The starting design is an 82-residue minibinder that rests two helices against its target, a WapI family immunity protein from Hymenobacteraceae.

Target: MKVQNELKNRTIEVIVAESIKEDYPSYRLEVGLDTEIIKGSFRKHIWISLGDLENFISSLNELDKTRKGQAEIQGMSPGEFTLYFRAIDNLGHLAVGINLLEEDRIANDYSYDIKVEFQVDPTILPSVISDLRKIIE

Starting binder: SKKKSVRMRLIFWVHLVFEDYGVEDPEIQKKILDYAKKVIDNGGKYSEDDLNEMIKDFDDDKKIMSRLLVEKLVELYKKLMQ

This is the structural model for those sequences.
Amino acid sequence: MKVQNELKNRTIEVIVAESIKEDYPSYRLEVGLDTEIIKGSFRKHIWISLGDLENFISSLNELDKTRKGQAEIQGMSPGEFTLYFRAIDNLGHLAVGINLLEEDRIANDYSYDIKVEFQVDPTILPSVISDLRKIIE
Amino acid sequence: SKKKSVRMRLIFWVHLVFEDYGVEDPEIQKKILDYAKKVIDNGGKYSEDDLNEMIKDFDDDKKIMSRLLVEKLVELYKKLMQ
């Protein structure tokens, strides 16, 4: 899955790195973020559950159908990852947003808190949904 | 259920701590994971005596890490169960 703004200077990318079938079905994702204000890219591995992915796909279908509301998924590690799509207005404009927290999980050494939101063409939603369904297949 | 979801999220979080701190020894991983599951299943409660017994043969760096892990685990449990 790859989502860009019109100028292609803001990109969110999600690649499946690994799948776990046992006990609690889950996926290790490589999430990439590129913006015009940072040289290079931010990349992080995060885990999502099958159940949360199914709920996200369902919410995205509703967002695509109604052009209203928001679809969101959170990572399994608490507070470290959120990806969402939301309707910006009544005119069909859509935004994608990502929240990433990279910190020392048990000590108070460092914390990087990144929040990025940008407008995207709403006609991307069917391809985003298709790409996300392929993770489950 | 909320309880099952919280349990699985915290167990995955423990595995991420092992990656961060280079905890590769399966016996150490098992001891910490078994203890973490016990804390979660006991409503985020633990005794310091039980913790000290679990880590008694760990090196100093892993003793410190294990105490911080359990303290943070309890904090995360309380936040998720609110």

Binder helix 1 makes most of the contacts, running from target Y24 past W47 and M76 to the loop carrying R105 and I106. Helix 4 adds packing on target I106 and P78. All structures and outcomes here are computed, and none has been measured.

## Candidate 1

What do the conservative binder mutations L10M, V17I and L68I do?

Result: The modelled interaction gets much weaker, with no reliable pose. In the starting design, V17 packs against target R105 and I106, L68 meets I106, and L10 only grazes P78. The fit around I106 may be sensitive to shape as well as hydrophobicity.

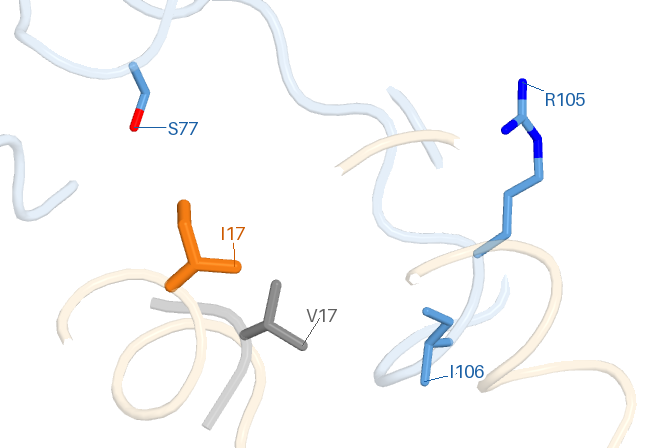
Binder V17I beside target S77, R105 and I106, with the old side chain gray, the new one orange and target residues blue. Dashes in these pictures mark polar contacts in a single prediction; the text goes by what most predictions agree on, which may be fewer bonds.

## Candidate 2

How does helix 1 respond to M8I, F12Y and L16Y?

Result: Computed binding drops sharply, and the binder cannot be placed with confidence. The original residues lie against target Y24 (M8), W47 and M76 (F12), and R105 (L16). Two larger, hydroxyl-bearing side chains could crowd this face, though no single mutation is isolated.

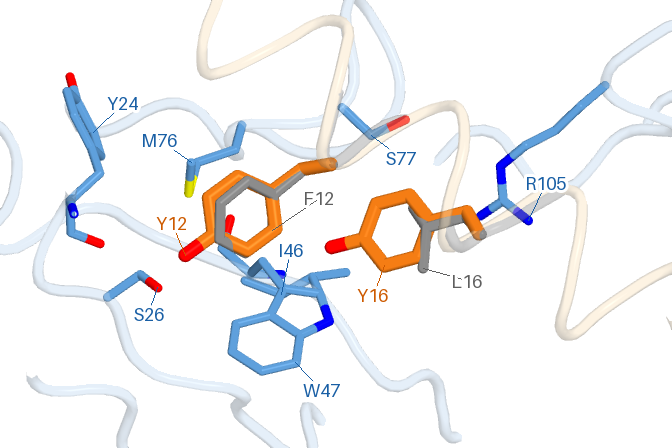
Binder F12Y and L16Y, overlaid on the earlier pose, near target W47, M76 and R105.

## Candidate 3

What follows from L10F, D20A and L68K?

Result: The modelled interaction is far weaker, and the pose is uncertain. Alanine cannot keep D20's salt bridge to target R105, lysine brings a charge where L68 meets hydrophobic I106, and phenylalanine adds bulk near P78. Any of these could contribute.

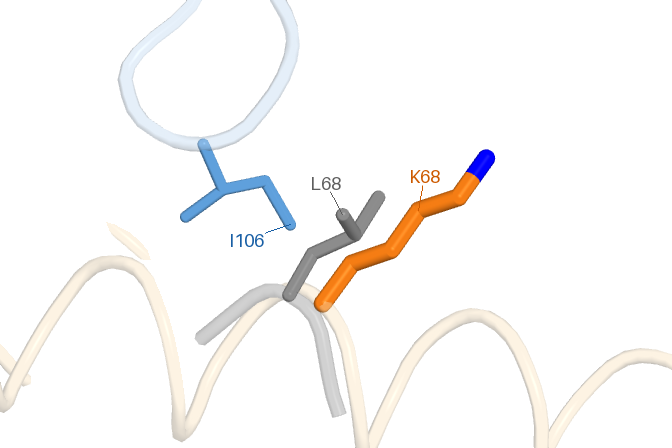
Binder L68K, overlaid on the earlier pose, beside target I106.

## Candidate 4

Do E19I and K72T, at the interface's edge, matter?

Result: Computed binding goes down steeply, leaving no dependable pose. Binder E19 has no lasting target contact and K72 only brushes R105 and I106, so the contacts do not explain the loss.

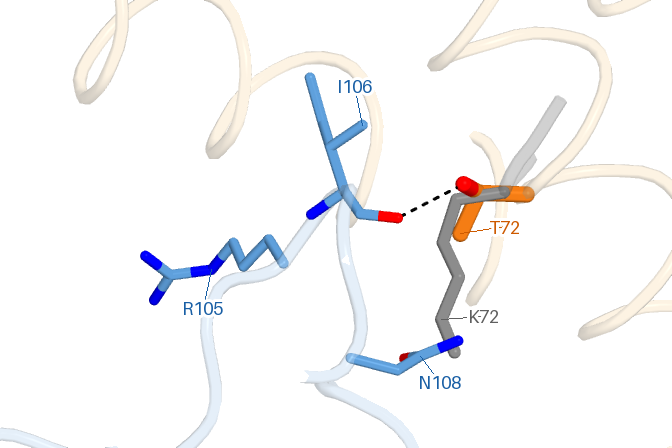
Binder K72T near target R105, I106 and N108.

## Candidate 5

What happens with the polar substitutions S5D, F12H and L76N?

Result: The modelled interaction gets much stronger, and this becomes the current lead. Where S5 only skims target Y24, D5 packs and hydrogen-bonds with it. H12 keeps phenylalanine's contacts with W47 and M76, and N76 sits more firmly against P78.

Binder R9 trades its hydrogen bonds to the G75 and M76 backbone for a salt bridge with target D52. Binder L16 gains W47 and K72 settles on I106, while W13 leaves P78. The new polar pairings may help, but credit belongs to the set.

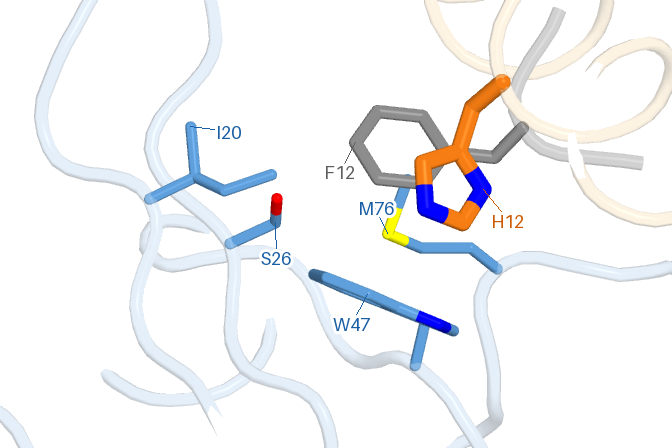
Binder F12H among target I20, S26, W47 and M76.

## Candidate 6

How does the current lead fare with D20Q and K79Y?

Result: Computed binding goes up, and both mutations are carried forward. Q20 replaces the salt bridge to target R105 with packing on that residue and hydrogen bonds to Y110 and the backbone of E103 and R105. Glutamine's longer reach and its ability to both donate and accept hydrogen bonds plausibly suit this loop. Y79 packs on P78, as lysine does.

Elsewhere, binder K4 pairs with target D23, H12 hydrogen-bonds to S26, and R9 regains the M76 backbone, while N76 loses P78.

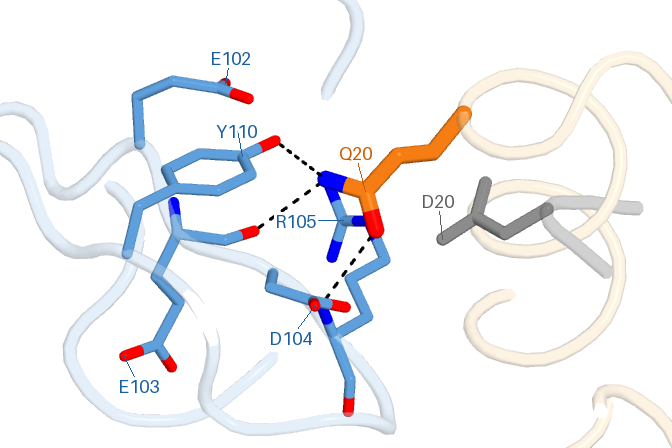
Binder D20Q beside target E103, D104, R105 and Y110.

## Candidate 7

What is the effect of H12F with L16A?

Result: The modelled interaction weakens greatly. F12 packs on target I20, S26, W47 and M76 but cannot make histidine's hydrogen bond to S26. A16 keeps R105 while losing leucine's reach to H45 and W47. Polar contacts from binder K4, R9 and E19 also disappear. Both the missing hydrogen bond and the thinner packing may matter.

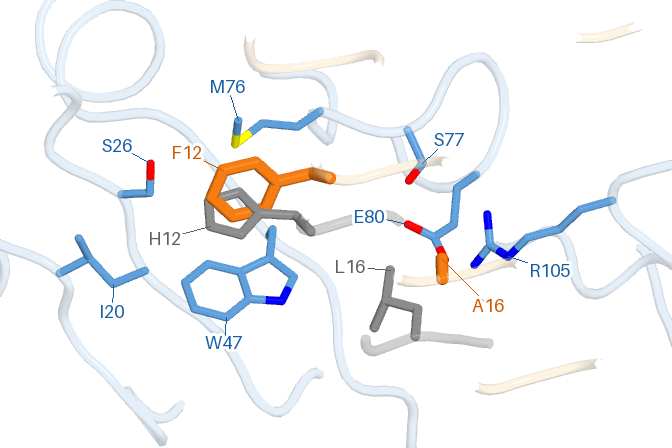
Binder H12F and L16A near target S26, W47, M76 and R105.

## Candidate 8

Where do D5Y, Q20R and L68V take the design?

Result: Computed binding falls a long way, and no trustworthy pose emerges. The mutations replace the binder's hydrogen-bonding partner for target Y24, put a positive charge beside R105, and shorten a side chain that meets I106. Charge repulsion is one possible cause among several.

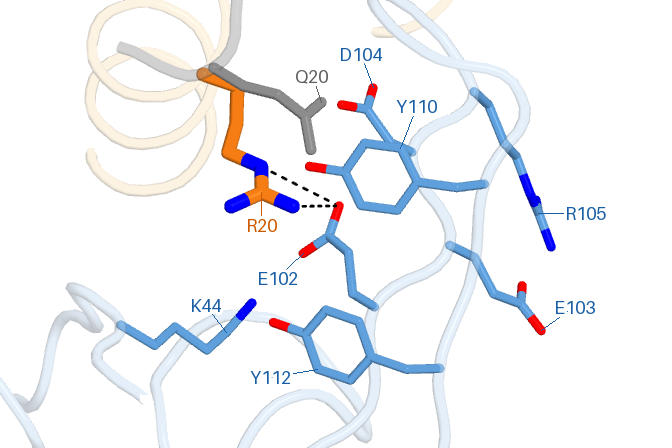
Binder Q20R near target E103, D104, R105 and Y110.

## Candidate 9

What comes of pairing M8R with Q20D?

Result: The modelled interaction gets much weaker. R8 still packs on target Y24 and forms a salt bridge with D23, but binder K4 loses its own bridge to D23 and R9 leaves M76. D20 recovers the R105 salt bridge at the expense of glutamine's hydrogen bonds. These bridges appear to displace useful contacts.

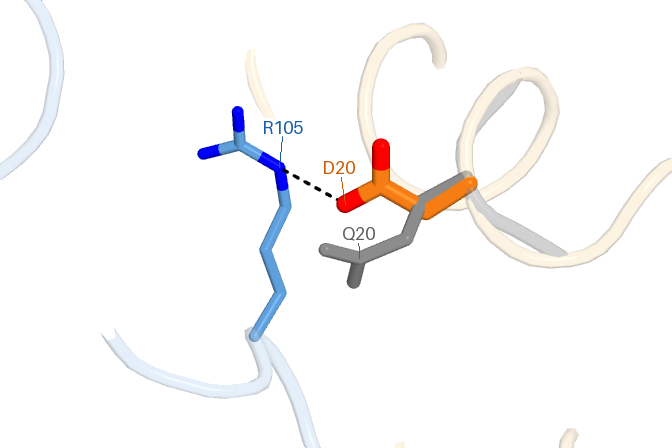
Binder Q20D beside target R105, with the old binder overlaid on the new pose.

## Candidate 10

How do L16V, K72E and L80Y play out?

Result: Computed binding goes far down, with no convincing placement. In the current lead, L16 spans target H45, W47 and R105, K72 rests on I106, and L80 touches P78. A shorter side chain, a reversed charge and a bulkier ring could each disturb that packing.

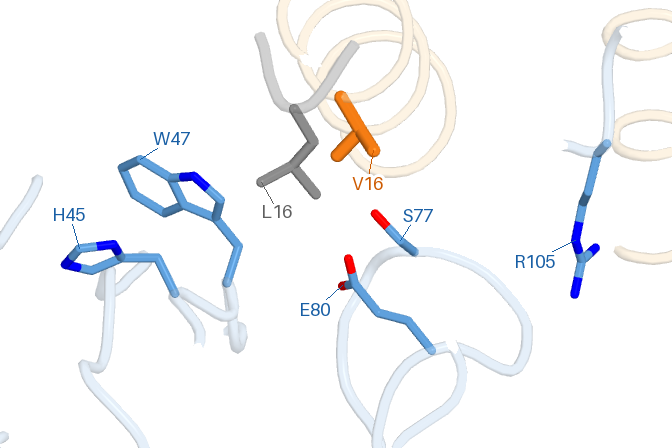
Binder L16V near target H45, W47 and R105.

## Candidate 11

What do K4E, D5G and E19R do along helix 1?

Result: The modelled interaction is much weaker, and the pose shifts. E4 and G5 lose the hold that K4 and D5 have on target D23 and Y24. R19 gives up glutamate's hydrogen bond to H45 for an E18 salt bridge and W47 packing. Binder H12 moves from W47 and M76 toward Y24, suggesting that the original residues help position the helix.

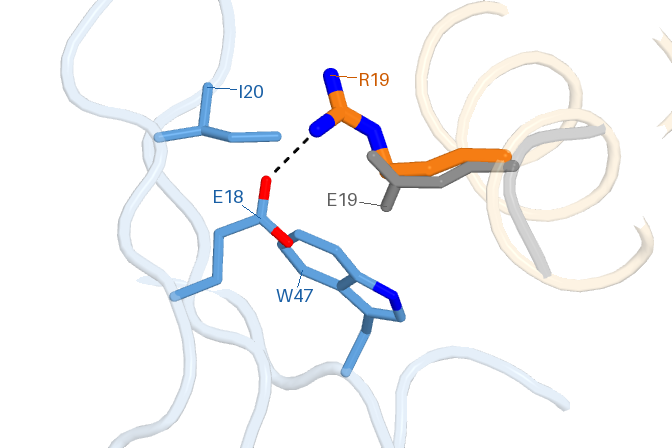
Binder E19R near target E18, I20 and W47, with the old binder overlaid on the new pose.

## Candidate 12

What happens when D5W and M8I accompany Q20D?

Result: Computed binding declines heavily, and the pose becomes unreliable. Binder D5 and M8 both contact target Y24, while Q20 hydrogen-bonds around R105. Altering both ends of this contact face may remove too much support.

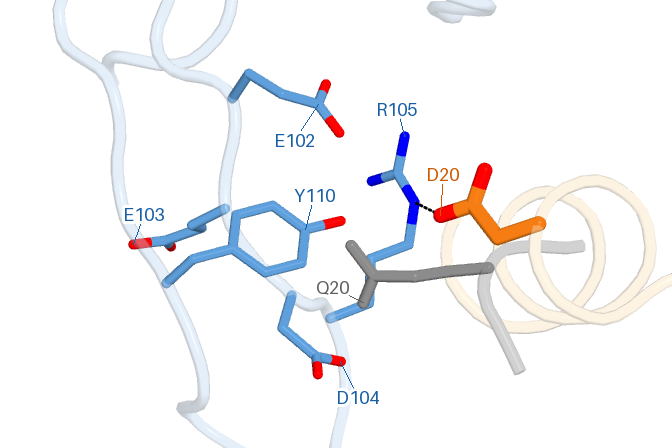
Binder Q20D near target E103, R105 and Y110.

## Candidate 13

Do H15R, I28S and S66A, at positions without steady target contacts, change anything?

Result: The modelled interaction gets stronger, making this the current lead. R15 reaches target E18 to form a salt bridge, although it also approaches positively charged R28, and binder W13 gains packing on R105. S28 in binder helix 2 and A66 in helix 4 make no stable contact. The bridge is the likeliest contributor, but R15 is never tested alone.

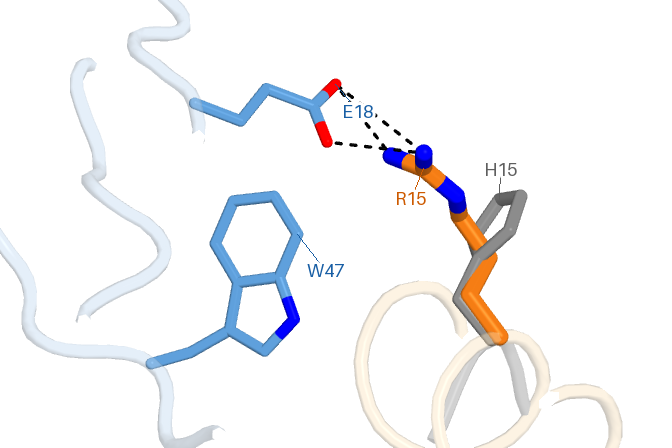
Binder H15R near target E18 and W47.

## Candidate 14

What about the charge reversals K3E and E71K?

Result: Computed binding goes down substantially. Neither position holds a target contact before or after, yet binder E19 loses target H45 and Q20 loses its packing on D104. The contacts do not show how these effects arise.

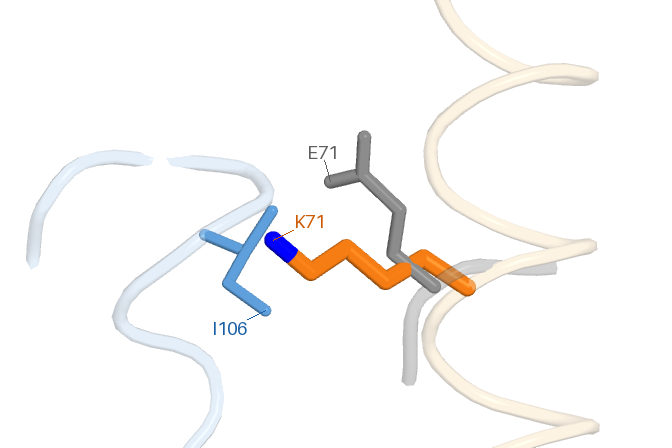
Binder E71K and target I106, with the old binder overlaid on the new pose.

## Candidate 15

How does the design respond to E24D, K62L and Y79K?

Result: The modelled interaction is about the same, so the current lead stays. Binder positions 24 and 62 remain out of contact, and K79 loses tyrosine's packing on target P78. Q20 exchanges packing on D104 for a hydrogen bond to R105. Y79 seems dispensable here, which points toward Q20 as the more useful mutation in candidate 6.

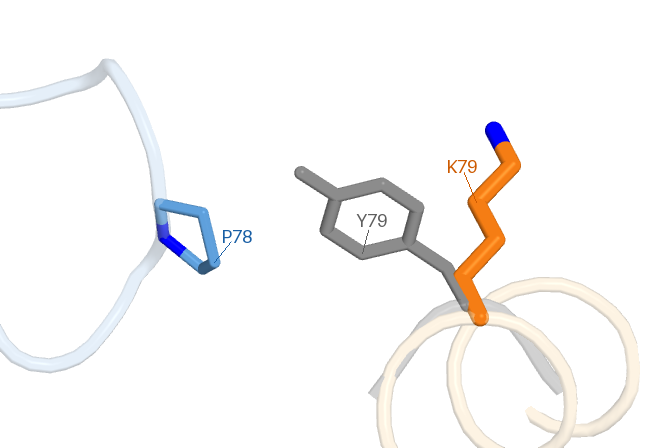
Binder Y79K beside target P78.

## Candidate 16

What do E24D and R67H do together?

Result: Computed binding is essentially unchanged, and neither mutation is kept. Binder position 24, in a loop, and position 67, in helix 4, have no steady target contact in either form, consistent with their tolerance.

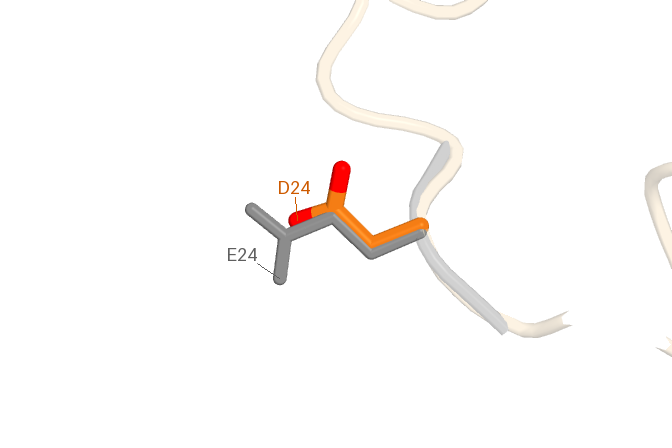
Binder E24D, with no target residue close enough to draw.

## What the target wants

The best design is candidate 13, carrying S5D, F12H, H15R, D20Q, I28S, S66A, L76N and K79Y. Its modelled interface is confident, and its predicted binding is far stronger than the starting design's.

Final binder: SKKKDVRMRLIHWVRLVFEQYGVEDPESQKKILDYAKKVIDNGGKYSEDDLNEMIKDFDDDKKIMARLLVEKLVENYKYLMQ

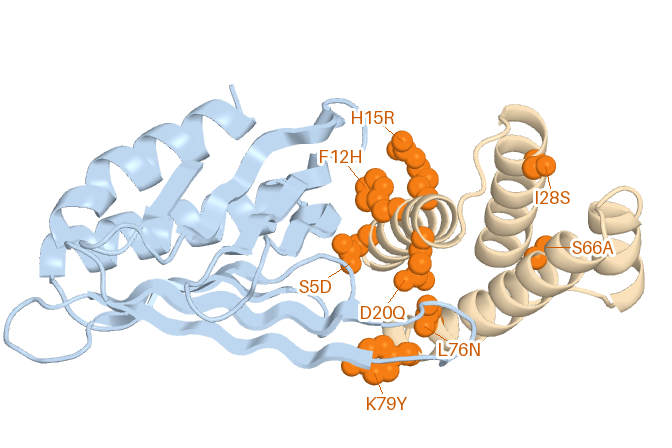
The final complex, with the target pale blue, the binder pale orange and side chains that differ from the start as orange spheres.

The predictions favor a helix 1 that mixes packing with well-placed polar groups: K4 for target D23, D5 and M8 for Y24, and R9 for M76. In the middle, they favor a hydrogen-bonding ring at 12 for target S26 and W47, leucine at 16 for H45, W47 and R105, and opposite-charge R15 for E18, with E19 hydrogen-bonding to H45. A neutral amide at 20 suits the target's R105 loop.

Binder W13, V17, Y21, L68 and K72 provide hydrophobic surface around target I106, and L80 covers P78. The predictions argue against reshaping this packing, resizing L16, trading Q20 for a charged residue, or assuming that charge reversals outside the contact face are harmless. Because mutations always come in groups, these preferences are inferences about individual positions.